The target is a methyltransferase type 12 domain-containing protein from Nostocales. The site is a surface of helices and loops, approached by a 68-residue helical minibinder.

Target sequence: MQQHQTSSADIFSGIYANNIWGGNLGDFYSGKGSDNTFSRSYCEFITEFALKTSLENIKIVDLGCGDFRVGQQLLQNLANSHIQYQYTGVDIVPKLMEHNSIKYASQDIKFVCINIVEEDLPQGDICLIRQVLQHLSNQDIKKILAKLSQYKYVFITESHPADELNCIPNLDIPTGAEIRLLHNSGVFLDKNPFNLSRVELVLNIPYEEDICLYGKQSKLCTFKIENAGSYQESTIS

Starting binder: MTYKERAKLINVKKMTEKEREVDVFVARQHKSLKMMFKAGKLDGVSEEEKDEMLDKLFDLKEYLKEKV

Predicted structure:
């Protein structure tokens, strides 16, 4: 971990300790997006995708696994479809990962406390990054994107303004609890400064959280990146 | 119009940076007020009064934007 003024681990630990994303005192809660209302279509989509890949024992790396509500639903769906898996949940918050390990770890489920901006990522076939990049500065996002070439498939989920024609893509923010929707912006991987190629929108769900906070509509978008042997580095012109 | 309806009309591409700063400042207050409502921190406030408070906060935003 880099020595600096305030680390990402300290920032996100403080979010959970102070219930900034909600939940009850003493609970871990990753916010409304982890609730079944918004995660069901996502988990069904990933499961159907996994059935089509023909991988026998799918290694899933879930970056920013949070409270594991979405992960738990996904793994139940995979089990119900008779898909064998090895799941590694990754998050930067030590107490959250201790909690998850005690409560959920098994022969097929592991949790690892890693700063995904600064450290190497676990090996796997499918990488999931759900509502993580939206909290990060553009610099931190670039560092993560540069590490994704090891995965055959990457699924990145972001909250976008519903009216994309009336937004300013990729406005920079400090890493923290807020997201770009306050600025009428979002993380658009195919636009400057990220400029990724072969980013495919695969799921698009109406999402009302920001209407209530600011009165603007949003949508929860999942994008697929398919790597053909290696993920190319972010090419910034 | 309600704050929800007015928010749909916002065109950030036509705003200056100062106007966007006002929007973000007030949006943070809007969120904080909603969190107070959800936590039950205000006594005797009906759902209608909550909406009225949020509408008034949006009115303040529009007024402040005229001054930058």
């Amino acid at each position: 971990m880099q020595q600096h003024q305030t680390s990402s681990a300290d920032i996100f630990s403080g979010i959970y300790a102070n219930n900034i994303w909600g939940g009850n005192l003493g609970d871990f809660y990753s916010g409304k997006g982890s609730d079944n209302t918004f995660s069901r279509s996502y988990c069904e989509f990933i499961t159907e995708f996994a059935l089509k890949t023909s991988l026998e024992n799918i290694k899933i790396v879930d970056l920013g696994c949070g409270d594991f509500r979405v992960g738990q639903q996904l793994l139940q769906n995979l089990a119900n479809s008779h898909i064998q898996y090895q799941y590694t949940g990754v998050d930067i918050v030590p107490k959250l990962m201790e909690h998850n390990s005690i409560k959920y770890a098994s022969q097929d489920i592991k949790f690892v406390c890693i700063n995904i901006v600064e450290e190497d990522l676990p090996q796997g076939d499918i990488c999931l990054i759900r509502q993580v990049l939206q909290h990060l500065s553009n610099q931190d996002i670039k560092k993560i994107l540069a590490k994704l070439s090891q995965y055959k498939y990457v699924f990145i989920t972001e909250s976008h303004p519903a009216d994309e024609l009336n937004c300013i893509p990729n406005l920079d923010i400090p890493t923290g609890a807020e997201i770009r929707l306050l600025h009428n912006s979002g993380v658009f991987l195919d636009k400057n400064p990220f400029n990724l190629s072969r980013v495919e929108l695969v799921l698009n769900i109406p999402y009302e959280e920001d209407i209530c906070l600011y009165g603007k509509q949003s949508k929860l978008c999942t994008f697929k990146i398919e790597n053909a042997g290696s993920y190319q580095e972010s090419t910034i012109s | 119009m309600t704050y929800k309806e007015r928010a749909k009309l916002i065109n950030v591409k036509k705003m200056t940076e100062k106007e966007r700063e006002v929007d973000v400042f007030v949006a943070r207050q809007h969120k904080s007020l909603k969190m107070m409502f959800k936590a039950g921190k205000l006594d005797g406030v009906s759902e209608e009064e909550k909406d009225e408070m949020l509408d008034k906060l949006f009115d303040l935003k529009e007024y402040l934007k005229e001054k930058v």

At the start, the binder's first loop hydrogen-bonds to target Leu165 and Asn166, while its helix 2 lies against target residues including Leu182, Leu213 and Tyr214. Each variant is built on the running best and compared with it. All structures and binding effects are computed rather than measured, so they may be mistaken.

## Variant 1: N11L

Binder Asn11, in the loop, only grazes target Asn166. How does N11L alter the way the binder recognises the target?

Predicted recognition worsens, and no reliable pose emerges. Leucine may suit this loop less well than a polar amide.

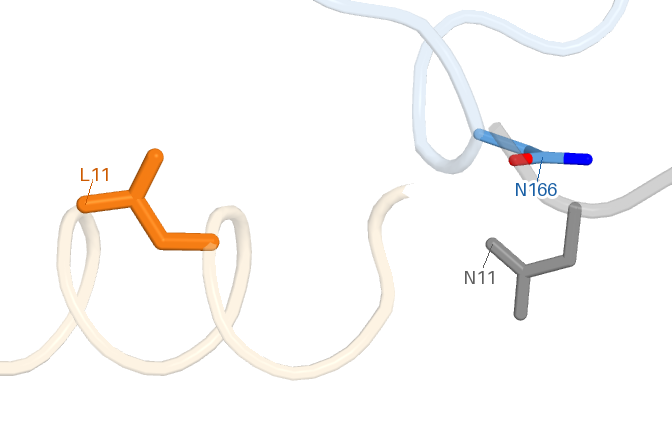
N11L near target Asn166, overlaid on the earlier pose, with the old side chain gray, the new one orange and the target blue. Each close-up shows one of several predicted models, with close polar atoms joined by dashes; a bond that most other predictions lack is treated as absent in the text.

## Variant 2: R20Y

Binder Arg20, in helix 2, rests against target Ile168. What does R20Y do to the interaction?

The modelled interaction is diminished, and the binder's placement becomes uncertain. A rigid ring may fit less readily here than arginine's flexible chain.

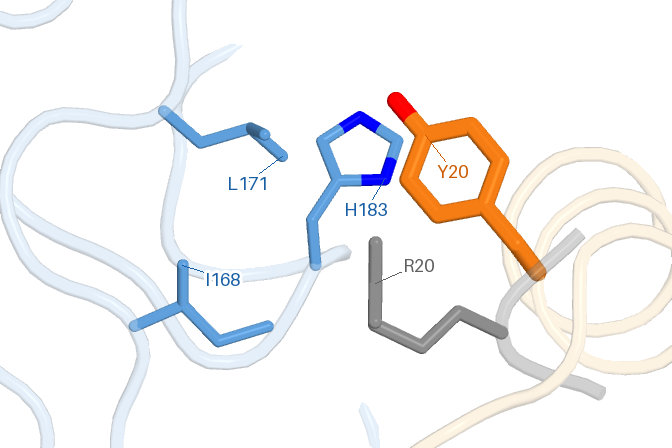
R20Y with target Ile168, Leu171 and His183.

## Variant 3: R28G

Binder Arg28, in helix 2, forms a salt bridge with target Glu178. Would R28G make binding worse or better?

Worse, by prediction, with no dependable pose. Glycine cannot form the bridge and may also loosen the helix. The starting design remains the running best.

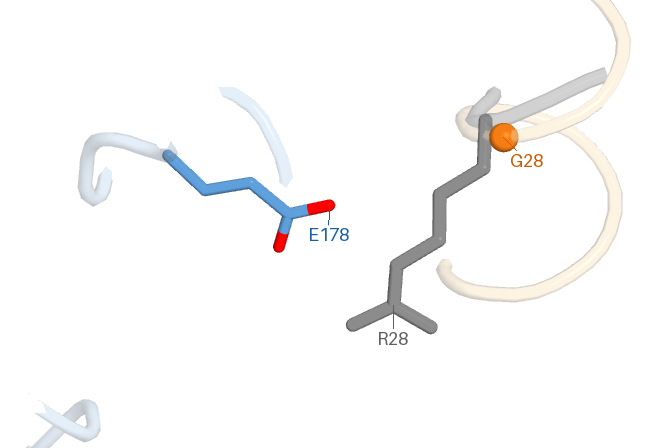
R28G near target Glu178, overlaid on the earlier pose.

## Variant 4: K61L

Binder Lys61, in helix 3, lies against target Tyr214. How does K61L affect recognition?

Predicted recognition improves greatly, and K61L is carried forward. Leu61 has no lasting target contact, but the pose shifts. Binder Tyr3 and Ala7 now meet target Ile211, and binder Lys8 meets target Glu208. Ala7 leaves target Lys216, while binder Ile10 and Val12 lose their backbone hydrogen bonds to target Asn166. Removing a charge beside a hydrophobic patch may allow this new seating.

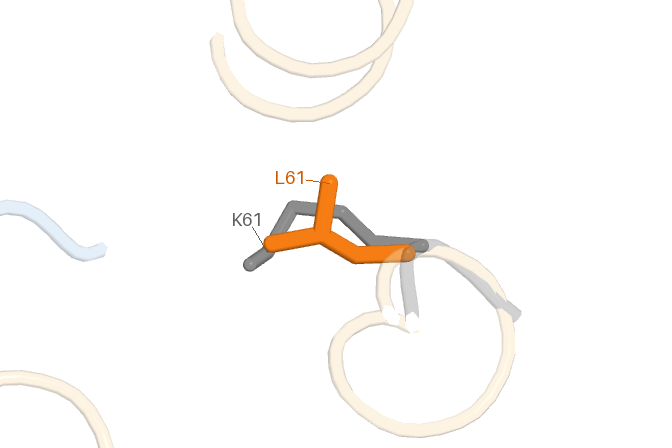
K61L, with the old binder overlaid on the new pose.

## Variant 5: Y3I

Binder Tyr3, in helix 1, now touches target Ile211. How does Y3I alter the interaction?

The computed interaction is greatly diminished, and the binder cannot be placed reliably. Hydrophobicity alone seems insufficient, perhaps because isoleucine lacks the ring's reach and broad face.

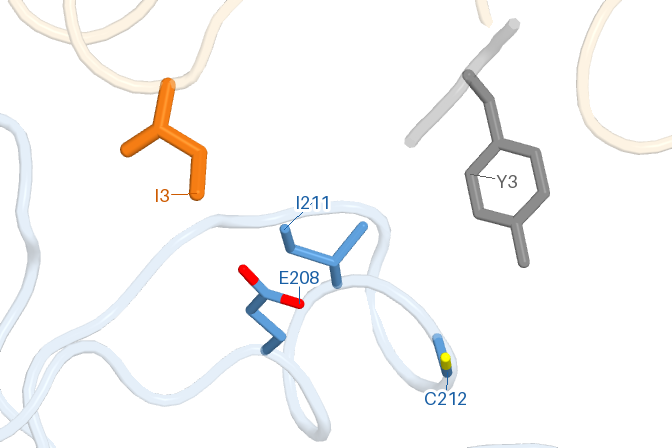
Y3I near target Glu208, Ile211 and Cys212, overlaid on the earlier pose.

## Variant 6: K34Q

Binder Lys34, in helix 2, contacts target Cys212. Hypothetically, would K34Q make this a worse binder or a better one?

Better, in the prediction, so K34Q joins K61L in the running best. Gln34 keeps the contact and adds a hydrogen bond to the Cys212 backbone. Its neutral amide probably suits that exposed peptide group.

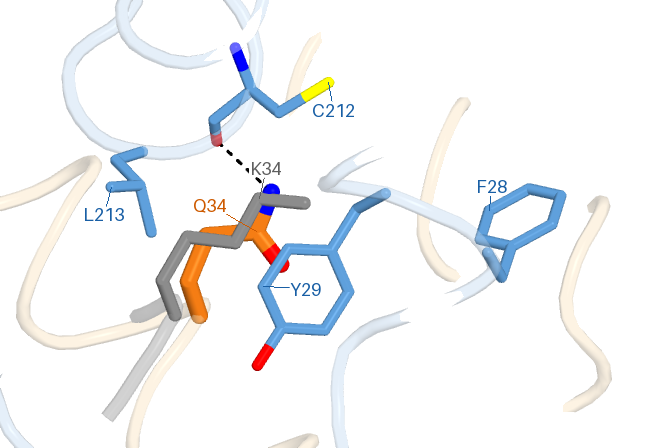
K34Q with target Phe28, Tyr29, Cys212 and Leu213.

## Variant 7: H30Q

Binder His30, in helix 2, hydrogen-bonds to the backbone of target Ile211, Cys212 and Gly215, and nestles against Leu213, Tyr214 and Gly215. How does H30Q change recognition?

Predicted recognition worsens sharply. Gln30 keeps the hydrogen bonds but loses the packing against Gly215, and binder Ala27 leaves target Lys216. The ring's shape may matter alongside its polarity, though these changes hardly explain so large a drop.

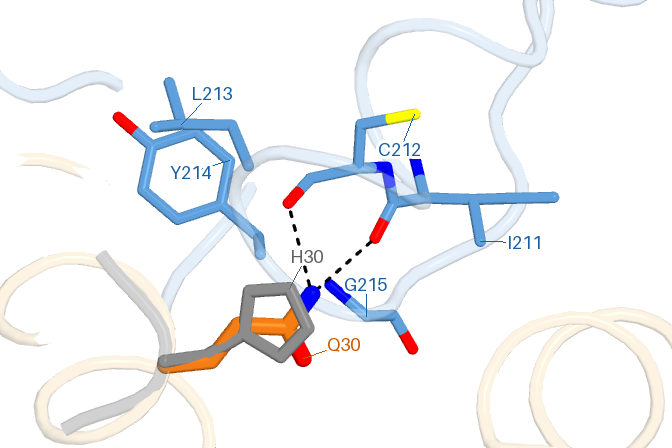
H30Q with target Ile211 through Gly215.

## Variant 8: A7R

Binder Ala7, in helix 1, sits against target Ile211. What effect does A7R have on the interaction?

The modelled interaction is much diminished, with no trustworthy pose. Arginine is probably too large for a spot where a methyl group lets the helix approach closely.

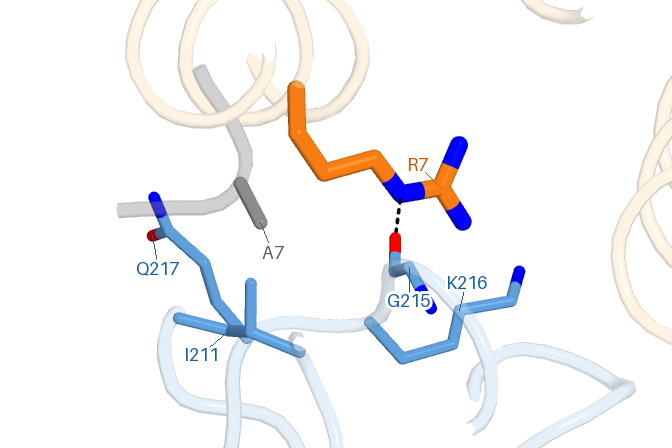
A7R with target Ile211, Gly215, Lys216 and Gln217.

## Variant 9: Y3R

Binder Tyr3 still leans on target Ile211. Would Y3R weaken binding or strengthen it?

Binding is predicted to be far weaker. Arg3 finds no stable partner, although binder Lys31 gains contact with target Leu213. Since both isoleucine and arginine fare badly, the position appears to prefer tyrosine's aromatic surface.

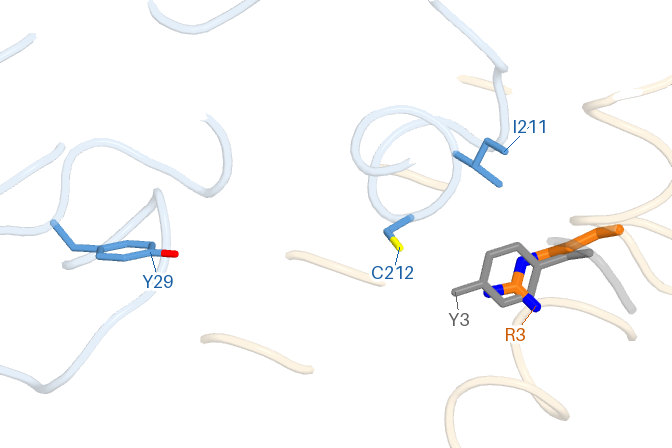
Y3R with target Tyr29, Ile211 and Cys212.

## Variant 10: E47F

Binder Glu47, in helix 3, has no persistent target contact. How does E47F alter recognition?

Computed recognition worsens. Phe47 does not engage the target either. Binder Met15 and Lys31 gain contacts with target Asn184 and Leu213, respectively, but hydrogen bonds from binder Asn11 to target Asp163 and binder Lys13 to target Asn166 disappear. The effect seems indirect.

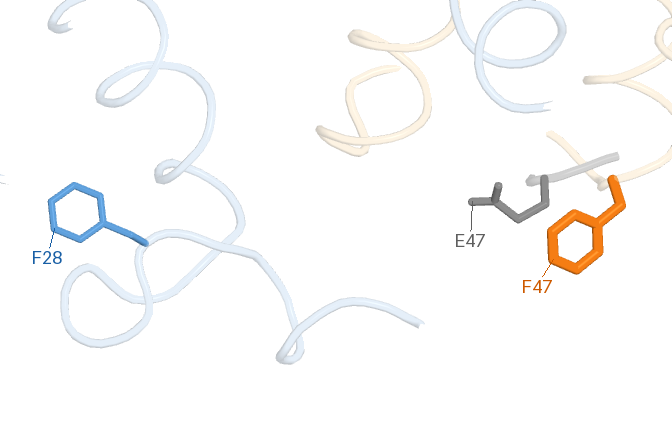
E47F with target Phe28.

## Variant 11: M35E

Binder Met35, in helix 2, does not consistently touch the target. How does M35E change the interaction?

The predicted interaction is greatly diminished. Glu35 gains no partner, and the pose shifts. Binder Val12 reaches target Asn184, but binder Ala7 leaves target Ile211, Lys8 leaves target Glu208, and Asn11 loses its hydrogen bond to target Asp163. A charge may be poorly accommodated where methionine sat.

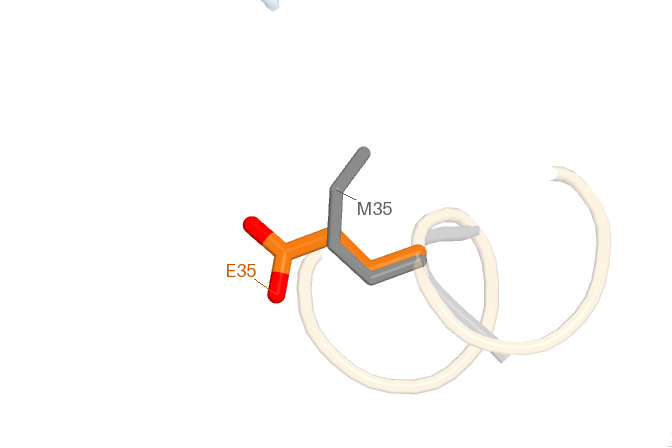
M35E, with the old binder overlaid on the new pose.

## Variant 12: K31H

Binder Lys31, in helix 2, presses against target Tyr214. Would K31H leave the binder worse off or better?

Better, as modelled, making K61L+K34Q+K31H the running best. His31 touches both Leu213 and Tyr214 of the target and forms a backbone-to-backbone hydrogen bond with Leu213. Binder Met35 also reaches target Ile20. The compact ring plausibly lets helix 2 settle closer to this hydrophobic patch.

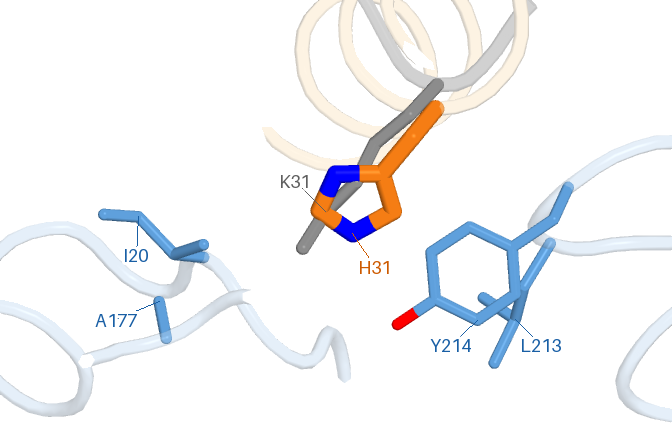
K31H with target Ile20, Ala177, Leu213 and Tyr214.

## Variant 13: K65I

Binder Lys65, in helix 3, makes no sustained target contact. What does K65I do to recognition?

Predicted recognition worsens. Ile65 is likewise unengaged. Binder Ala7 and Ala27 gain contacts with target Gly215 and Leu182, respectively, but the binder's loop loses hydrogen bonds to target Asp163 and Asn166. Those losses may be responsible, although their link to position 65 is unclear.

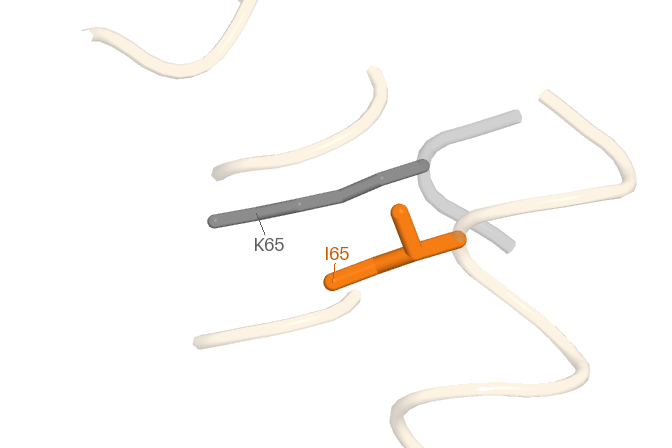
K65I, with no target residue close enough to draw.

## Variant 14: H30M

Binder His30 still both bonds to and packs against the target stretch from Ile211 to Gly215. How does H30M alter the interaction?

The computed interaction is diminished. Met30 retains only the contact with target Tyr214. Methionine offers neither a ring nor a side-chain hydrogen-bond donor, which likely accounts for the decline.

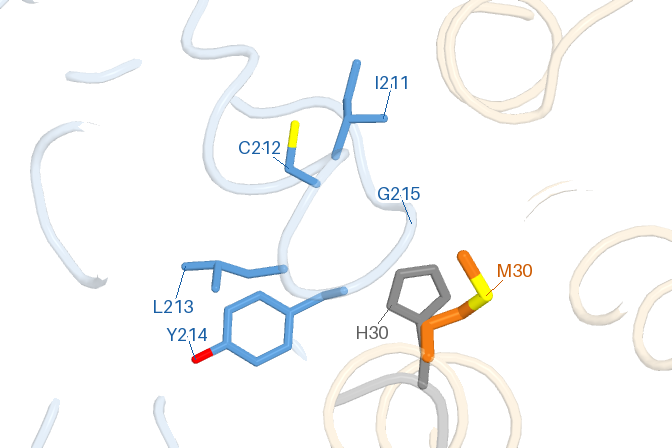
H30M with target Ile211 through Gly215.

## Variant 15: K13I

Binder Lys13, in the loop, hydrogen-bonds through its backbone to target Asn166. Hypothetically, would K13I make binding worse or better?

Far worse, by prediction. Ile13 touches target Asp163 and Asn166 but loses the hydrogen bond, and binder Asn11 and Met15 lose theirs too. Binder Lys8 stops packing against target Glu208, and new contacts from binder Ala7, Val12 and Ala27 do not compensate. A side chain branched next to the backbone may distort the loop.

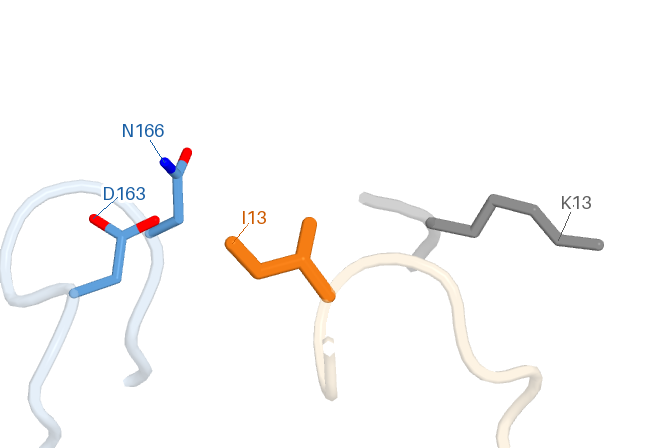
K13I near target Asp163 and Asn166, with the old binder overlaid on the new pose.

## Variant 16: K8A

Binder Lys8, in helix 1, touches target Glu208 and Ile211 and forms a salt bridge with Glu208. How does K8A affect recognition?

Predicted recognition is essentially unchanged, and the running best keeps Lys8. Ala8 only brushes target Ile211 and Gln217. Binder Ala7 gains contact with target Gly215, while binder His31 and Met35 lose their packing against target Leu213 and Ile20. The salt bridge seems dispensable, as solvent-exposed charge pairs often are.

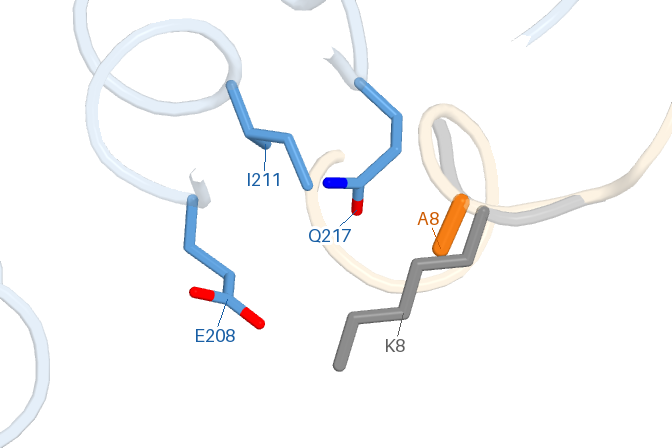
K8A with target Glu208, Ile211 and Gln217.

## Variant 17: H30F

The ring of binder His30 lies against target Leu213, Tyr214 and Gly215 while hydrogen-bonding to the target backbone. What does H30F do to the interaction?

The modelled interaction is diminished. Phe30 preserves the packing but loses the hydrogen bonds, and binder Asn11 loses its bond to target Asp163. Histidine probably outdoes glutamine, methionine and phenylalanine because it alone supplies both the full packing and the bonds.

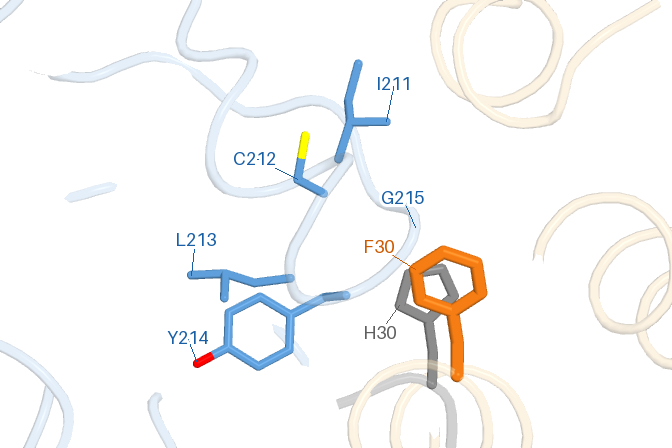
H30F with target Ile211 through Gly215.

## Variant 18: K13T

The backbone of binder Lys13 still ties the loop to target Asn166. Would K13T make this binder worse or better?

Worse, according to the prediction. Thr13 touches Asn166 without the hydrogen bond, while binder Ile10 gains a backbone bond to that residue and Asn11 a contact. Binder Tyr3 leaves target Ile211, and binder Lys8 trades target Glu208 for Gln217. Threonine branches as isoleucine does, so it too may reshape the loop.

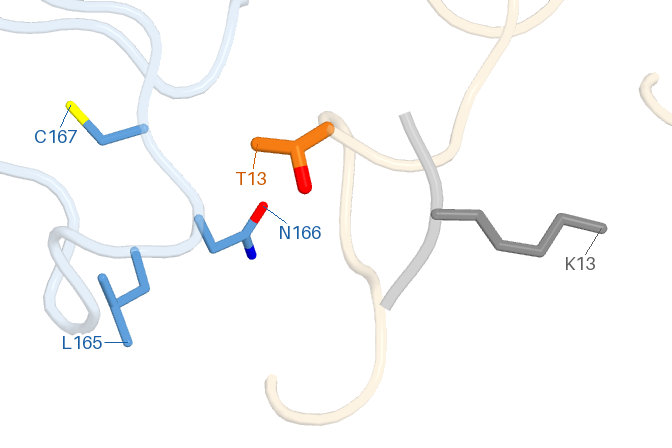
K13T near target Leu165, Asn166 and Cys167, with the old binder overlaid on the new pose.

## The resulting design

The best design overall is K61L+K34Q+K31H. It is predicted to bind far better than the start, and its interface is modelled with confidence.

Final sequence: MTYKERAKLINVKKMTEKEREVDVFVARQHHSLQMMFKAGKLDGVSEEEKDEMLDKLFDLLEYLKEKV

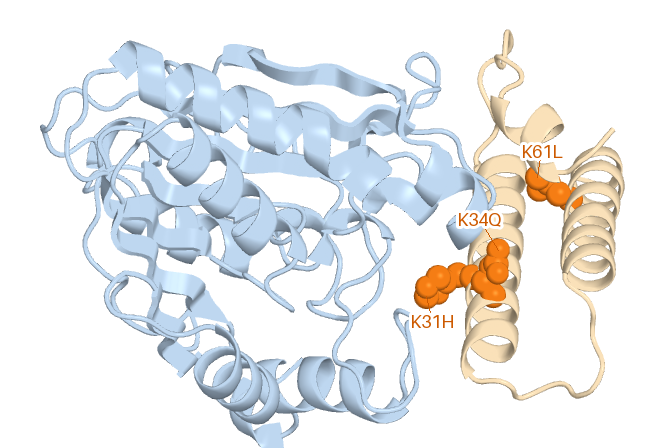
The whole final complex, with the target pale blue, the binder pale orange and the side chains that differ from the start as orange spheres.

## What this target wants

The predictions favor a binder whose helix 2 fits closely against target Ile211 through Gly215. Binder His30 supplies a ring that both packs and hydrogen-bonds, His31 covers target Leu213 and Tyr214, and Gln34 offers an amide to the backbone of target Cys212. On helix 1, aromatic Tyr3 and small Ala7 are preferred against target Ile211, whereas position 8 tolerates alanine. Leucine is strongly favored over lysine at binder position 61, apparently through its effect on the pose.

The predictions also favor keeping binder Arg28 opposite target Glu178, binder Arg20 beside target Ile168, and the hydrogen bonds from binder Asn11, Lys13 and Met15 to target Asp163 and Asn166. They disfavor replacing binder His30 or Tyr3, and introducing arginine at position 7, leucine at 11, a beta-branched residue at 13 or glutamate at 35. Even positions without a lasting target contact need care, since the hydrophobic replacements tried at binder positions 47 and 65 both weaken predicted binding.